# Side-chain substitutions in a minibinder against a DUF7448 protein

The target was a DUF7448 domain-containing protein from Micrococcaceae, and the starting design was a 67-residue minibinder.

Target sequence: MSERIYDLGEQDLASLLIGKTITEINEETREITLSDRTVLQLEDVQDCCAYFDGILKKIDLTENAITAVQYKNLGEDEYDEHWELTVLSVDKAVCAIEIDGNSTSGYYCHSIALIIKKPTEES

Starting binder: GVKVELIRAKIEVGEEAKEVAKREIKKLIEYVESIKEKDDLVLIMGSFRVKGKRYPFQLFFRKRKIQ

The two are predicted to dock like this:
Amino acid sequence: MSERIYDLGEQDLASLLIGKTITEINEETREITLSDRTVLQLEDVQDCCAYFDGILKKIDLTENAITAVQYKNLGEDEYDEHWELTVLSVDKAVCAIEIDGNSTSGYYCHSIALIIKKPTEES
Amino acid sequence: GVKVELIRAKIEVGEEAKEVAKREIKKLIEYVESIKEKDDLVLIMGSFRVKGKRYPFQLFFRKRKIQ
């Protein structure tokens, strides 16, 4: 008998972003800065001999009050997988995280971390 | 100190992959513990394979300082 655990994480990421604006994207450091000064840092969590590469892409920061986050499976086969998280303002893409993975080496796990760094509360 | 909690998971796991999933989640907890920031939320997205089958996952962790 198989046991399956289903819960879609897209809603949890969206709940951190909705109602906020992206004020800066640094594609080299892979950081997204939000209007409340929260920073989202993209970081690869690599295991030996398998990888996920995360690419942060700036698309359009004009008038970008965030309304949704969208996950797309861009394709997969026996060894490769590609998927994308897109941050939306209504129907406009504001930025995206594109993820390319390869696991042909016989190792089981690789992942991408999105670290949510809250600003220090000032007094 | 730091305490790491898995507060939400999106993962499909059958009996054939349960032990691998537990092992990989434990490794990710160790990774989250190692991150320099001490009061962070961390979303981890990835996959693992068991006998050629891919198991994608999204895990949401919370780090908290322990007084």

All structures and binding changes were computed, and none was confirmed by measurement.

The binder's second strand paired with a target strand through backbone hydrogen bonds to His110, Ile112, Leu114 and Ile116. The binder's helix lay against target Glu43, Val45 and Asp47, while its first and third strands reached the target's helical region at Asp12. Each step was made on, and compared with, the parent sequence, meaning the best design up to that point.

## Step 1. R8L/A9F

R8L/A9F was predicted to be an impaired binder. In the first strand, Arg8 had formed a salt bridge with target Asp12. Leu8 instead packed on target Tyr6, Leu8 and Gln11, and Phe9 reached target Ile5, where alanine had made no steady contact. The added packing may not have repaid the lost charge pair.

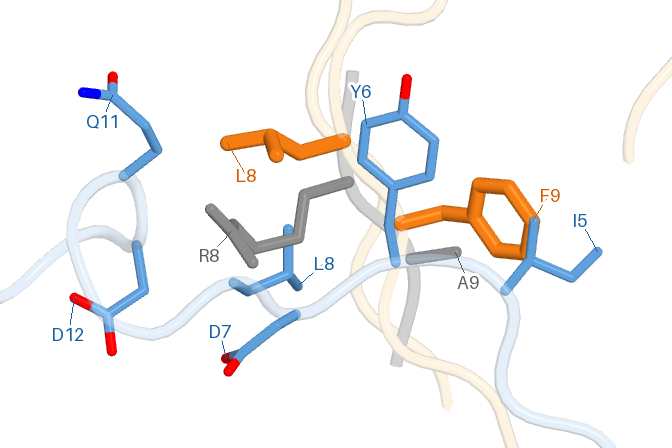
R8L/A9F near target Ile5, Tyr6, Leu8 and Asp12, with old side chains gray, new ones orange and target residues blue. Throughout, dashed lines are the polar contacts of just the one model drawn; some don't hold up in repeat predictions, and the text doesn't count them.

## Step 2. K10I/L41F

Under K10I/L41F, computed affinity fell sharply, and no reliable pose emerged. First-strand Lys10 had touched target Leu8, while second-strand Leu41 had packed on target Ile116 and paired with its backbone. A rigid ring may have crowded that pairing, although either substitution could have been responsible.

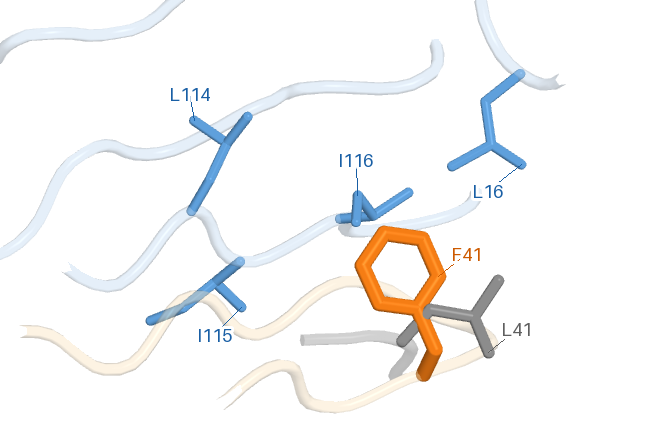
L41F overlaid on the parent pose, near target Leu16 and Ile116.

## Step 3. R8F/E24Q

The modelled R8F/E24Q variant seemed a much weaker binder and could not be placed with confidence. Glutamine removed a helix charge that had sat unfavorably near target Asp47, but phenylalanine could not replace Arg8's salt bridge to target Asp12. As in step 1, losing that bridge was a plausible cost.

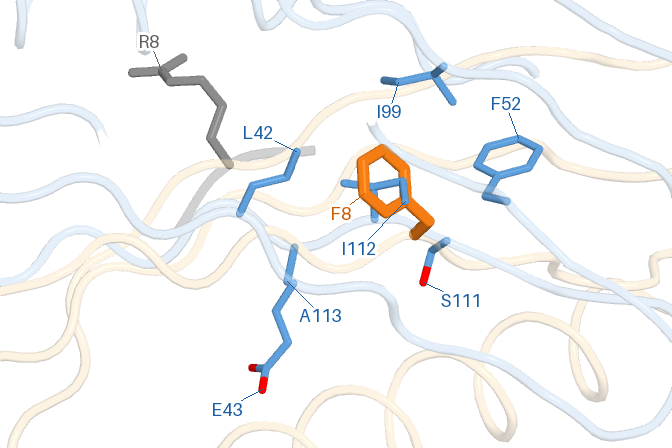
R8F overlaid on the parent pose, with target Glu43, Phe52 and Ile112 drawn.

## Step 4. Y31S/F48N

Y31S/F48N showed far poorer predicted binding, with no dependable pose. Tyr31, on the helix, had hydrogen-bonded to target Glu43 and covered Val45 and Ala113. Second-strand Phe48 had rested on target Cys109. Two small polar residues probably left these nonpolar surfaces uncovered.

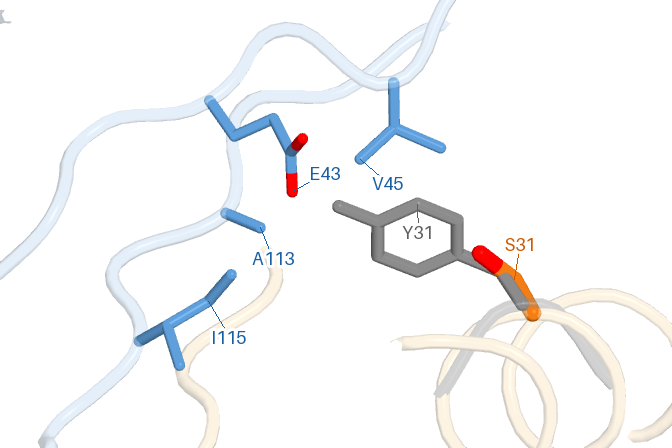
Y31S overlaid on the parent pose, near target Glu43, Val45 and Ala113.

## Step 5. E15I/V42L

For E15I/V42L, the model indicated impaired binding. Loop residue 15, previously without a steady partner, now touched target Met1, and binder Lys10 gained target Tyr6. Second-strand Leu42 packed on target Ile115 as valine had, but binder Ile35 lost its contact there, perhaps displaced by the longer side chain.

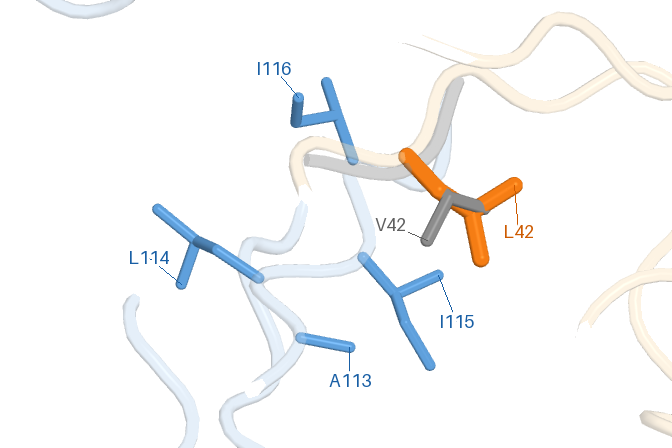
V42L beside target Ala113 and Ile115.

## Step 6. L41M/M45K

L41M/M45K was predicted to be strongly affinity-lowering, and its placement was uncertain. Both positions lay in the paired strand, where Leu41 had packed on target Ile116 and Met45 on target Leu85. Methionine preserved nonpolar character at 41, so a charge beside Leu85 was the likelier liability.

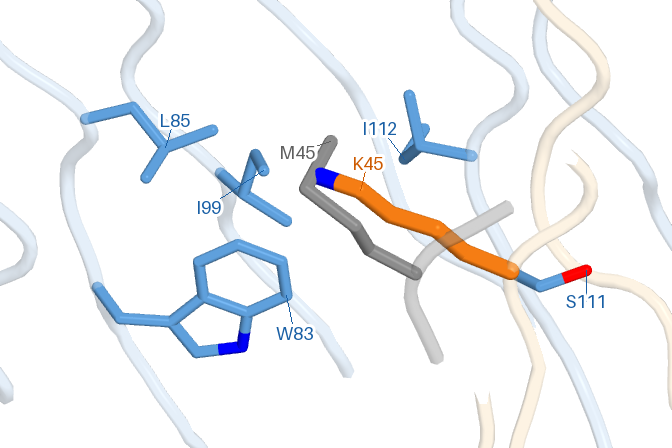
M45K overlaid on the parent pose, near target Trp83, Leu85 and Ile112.

## Step 7. E12Y/L43I

The computed verdict on E12Y/L43I was a severely impaired binder, lacking a trustworthy pose. Loop residue Glu12 had only grazed target Ile5, whereas second-strand Leu43 had packed on target Leu13 and Leu114. Isoleucine branches closer to the backbone and may have fitted poorly, though the bulky tyrosine could also have interfered.

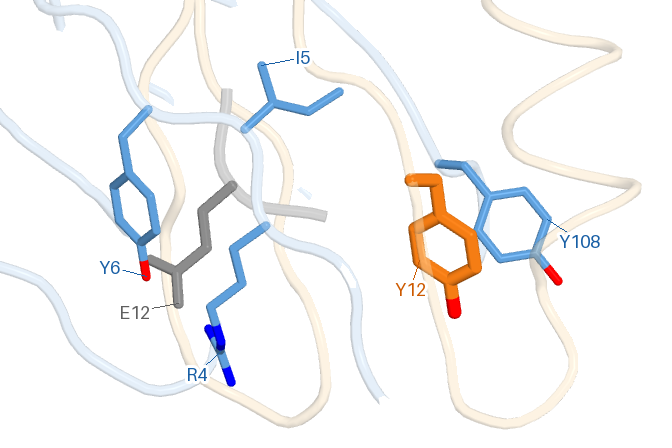
E12Y overlaid on the parent pose, near target Ile5 and Tyr6.

## Step 8. E12Q/L43A

With E12Q/L43A, predicted affinity went down. Ala43 kept the backbone bond to target Leu114 but lost the packing on Leu13 and Leu114, presumably leaving a gap. Gln12 settled on target Ile5 and binder Leu41 reached target Leu16, while binder Lys10 left target Leu8.

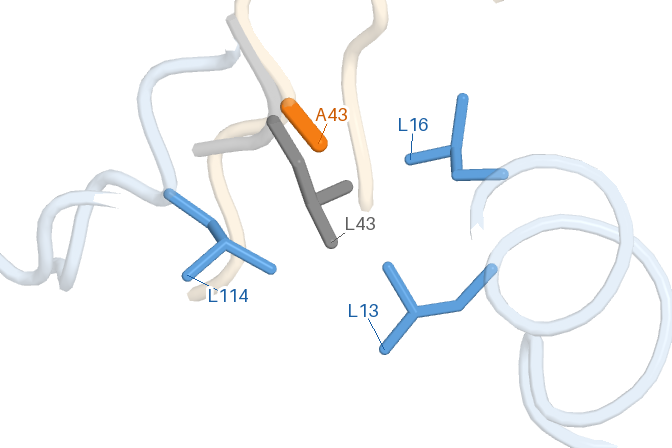
L43A facing target Leu13, Leu16 and Leu114.

## Step 9. I11L/M45Q

In the model, I11L/M45Q appeared to bind far more weakly and found no convincing position. Loop residue Ile11 had scarcely touched target Ile5, and leucine was a conservative replacement. Suspicion therefore fell on Gln45, whose polar amide, like the earlier lysine, seemed ill suited to target Leu85.

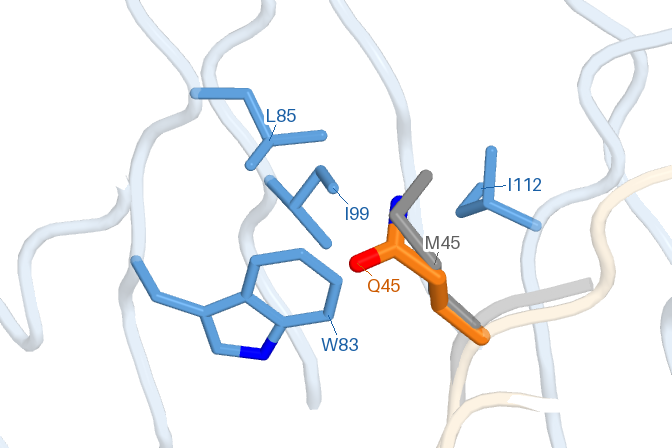
M45Q overlaid on the parent pose, near target Trp83, Leu85 and Ile112.

## Step 10. M45F/Q58N

M45F/Q58N showed better predicted binding and became the parent sequence. Phe45 kept methionine's contacts with target Leu85 and the Ile112 backbone and added Tyr6, Gly9 and Trp83, suggesting that the ring filled a largely nonpolar pocket. In the third strand, Gln58 had merely brushed target Gly9 and Glu10; the shorter Asn58 packed on Tyr6 and Gly9 and hydrogen-bonded to the Gly9 backbone. Binder Val42 loosened from target Ile115. Either substitution, or both, could have supplied the gain.

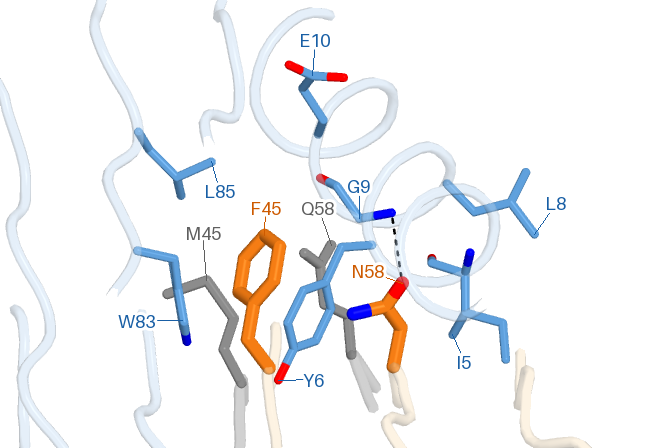
M45F/Q58N among target Tyr6, Gly9, Trp83 and Leu85.

## Step 11. R54H/F57V

The model gave greatly impaired binding for R54H/F57V, both in the third strand. His54 made only hydrogen bonds to target Glu76 and Glu81, where arginine had made salt bridges, and Val57 no longer reached target Cys109. Binder Lys27 also lost its bridge to target Asp47, although Lys10 gained one to target Asp7. Weaker charge pairing and lost packing probably both contributed.

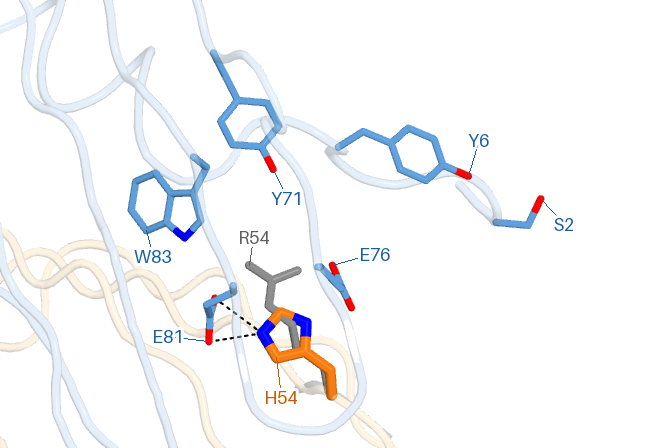
R54H beside target Glu76 and Glu81.

## Step 12. G46F/G52K

G46F/G52K was computed to lower affinity drastically, leaving the pose unresolved. The backbone of second-strand Gly46 had hydrogen-bonded to target Tyr6, a close approach that may have left no room for a ring. Gly52 had no steady target contact, but replacing it could have strained its loop.

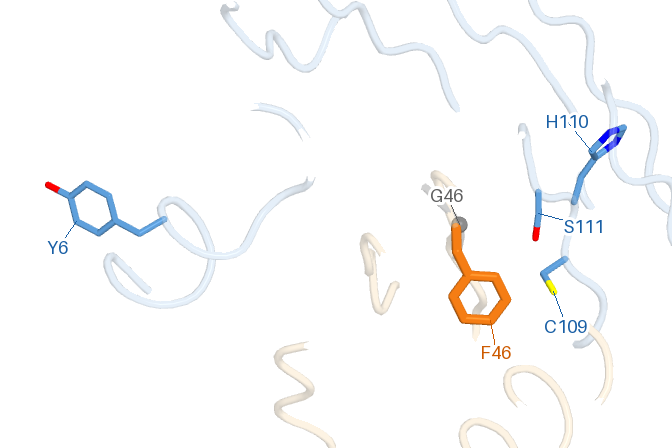
G46F near target Tyr6, His110 and Ser111.

## Step 13. V42N/F45K

V42N/F45K was predicted to be a much poorer binder, with no credible pose. Val42 had only skimmed the target strand, while Phe45 had packed among target Tyr6, Gly9, Trp83 and Leu85. Lysine again put a charge into that pocket, the probable cause, though asparagine may also have weakened the binder's strand.

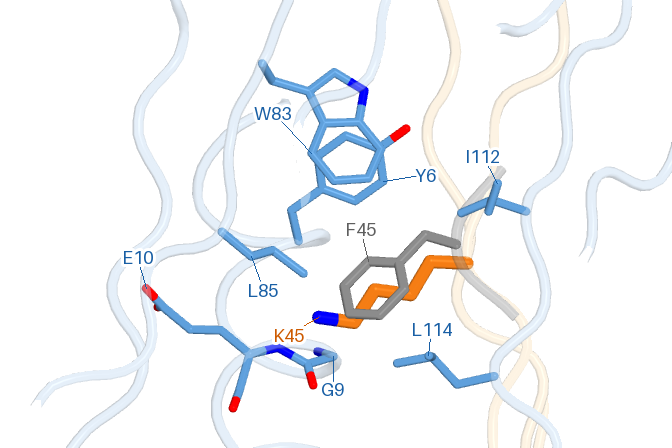
F45K overlaid on the parent pose, near target Tyr6, Trp83 and Leu85.

## Step 14. R49K/P56I

Under R49K/P56I, modelled affinity declined. Second-strand Arg49 had hydrogen-bonded to the backbones of target Asp77, Glu78, Asp80 and Tyr108; lysine kept only the Glu78 bond and touched Gly106. Third-strand Ile56 retained target Ile5 but traded proline's Tyr6 contact for Trp83. Binder Phe45 shifted from target Trp83 to Ile112, so isoleucine may have intruded on its pocket.

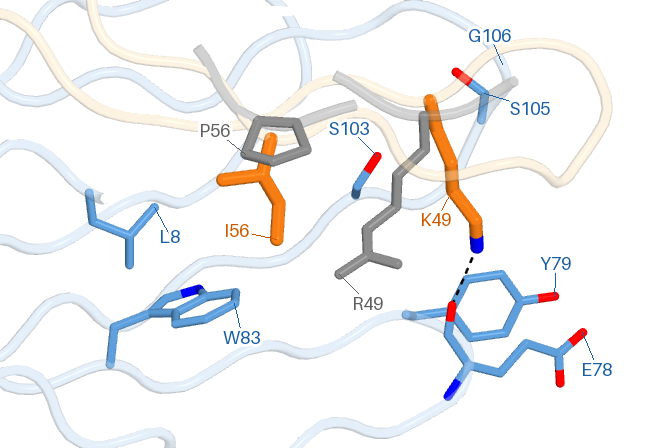
R49K/P56I with target Glu78, Trp83 and Gly106.

## Step 15. E12K/D40V

The modelled E12K/D40V variant seemed a far stronger binder and became the parent sequence. At the start of the second strand, Asp40 had hardly touched the target, whereas Val40 packed on its Ile115, Ile116 and Lys117. Valine favors strands and plausibly extended the nonpolar interface. Lys12 gave up glutamate's contact with target Ile5, yet its charge may have suited this acidic target, so the credit could not be divided. Binder Phe45 also gained target Ile112 and Ser47 bonded to target His110, while Phe60 left target Asp12.

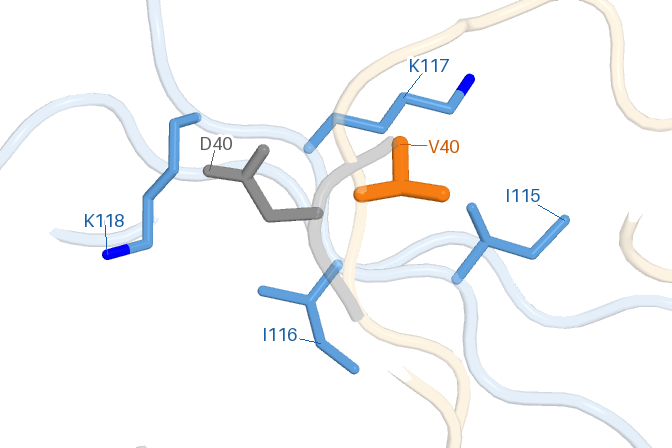
D40V beside target Ile115, Ile116 and Lys117.

## Step 16. F48M/R49N

F48M/R49N showed essentially unchanged predicted binding, and the parent sequence was retained. Met48 packed on target Cys109 as phenylalanine had. Asn49 exchanged arginine's bonds to the target's Asp77–Tyr79 backbone for bonds to Ser103 and the Tyr108 backbone, while binder Arg54 picked up Asp77. The new polar contacts apparently offset those lost.

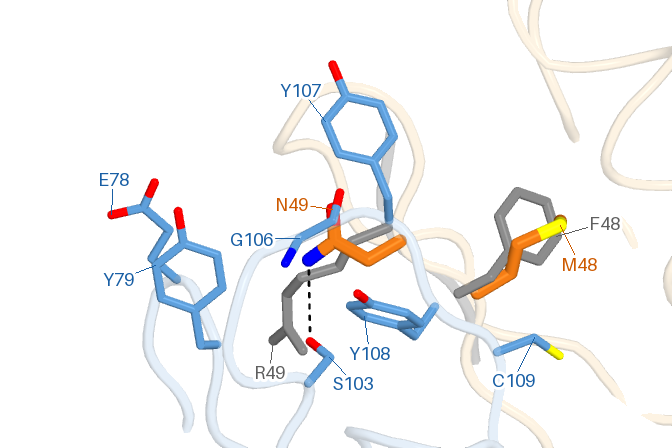
F48M/R49N near target Ser103, Tyr108 and Cys109.

## The resulting design and what the target favors

The best design was E12K/D40V/M45F/Q58N, from steps 10 and 15. It was predicted to bind far better than the start, through a confidently modelled interface.

Final binder: GVKVELIRAKIKVGEEAKEVAKREIKKLIEYVESIKEKDVLVLIFGSFRVKGKRYPFNLFFRKRKIQ

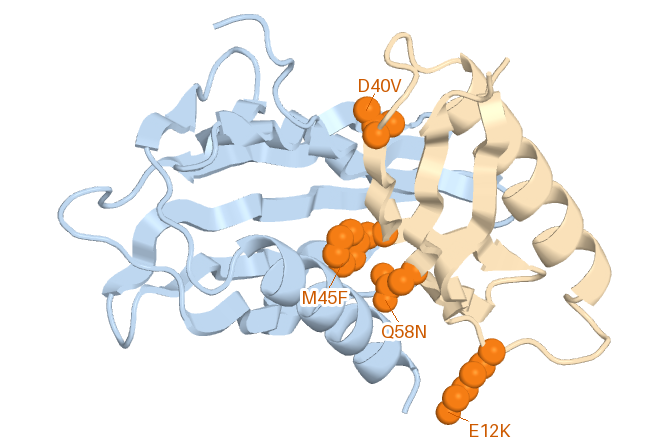
The final complex, with the target pale blue, the binder pale orange and the substituted side chains as orange spheres.

Because substitutions came in pairs, preferences at single positions remained inferences. The predictions favored a binder strand paired with target His110–Ile116, carrying valine at 40, leucine at 41 and 43, glycine at 46, and phenylalanine at 45 to fill the pocket by target Tyr6, Trp83 and Leu85. Around this core, they favored Tyr31 over target Val45 and Ala113, Asn58 against target Gly9, and large nonpolar side chains at 48 and 57 for target Cys109. Basic residues suited the acidic rim, with Arg8 facing target Asp12, Lys27 facing Asp47, and Arg54 facing Glu76 and Glu81. Lysine was favored at 12, at least alongside Val40, and position 49 accepted arginine or, with Met48, asparagine.

The predictions argued against polar or charged side chains at 45, bulk at 41 or 46, smaller side chains at 31, 43 or 57, and trading salt bridges for peripheral nonpolar contacts.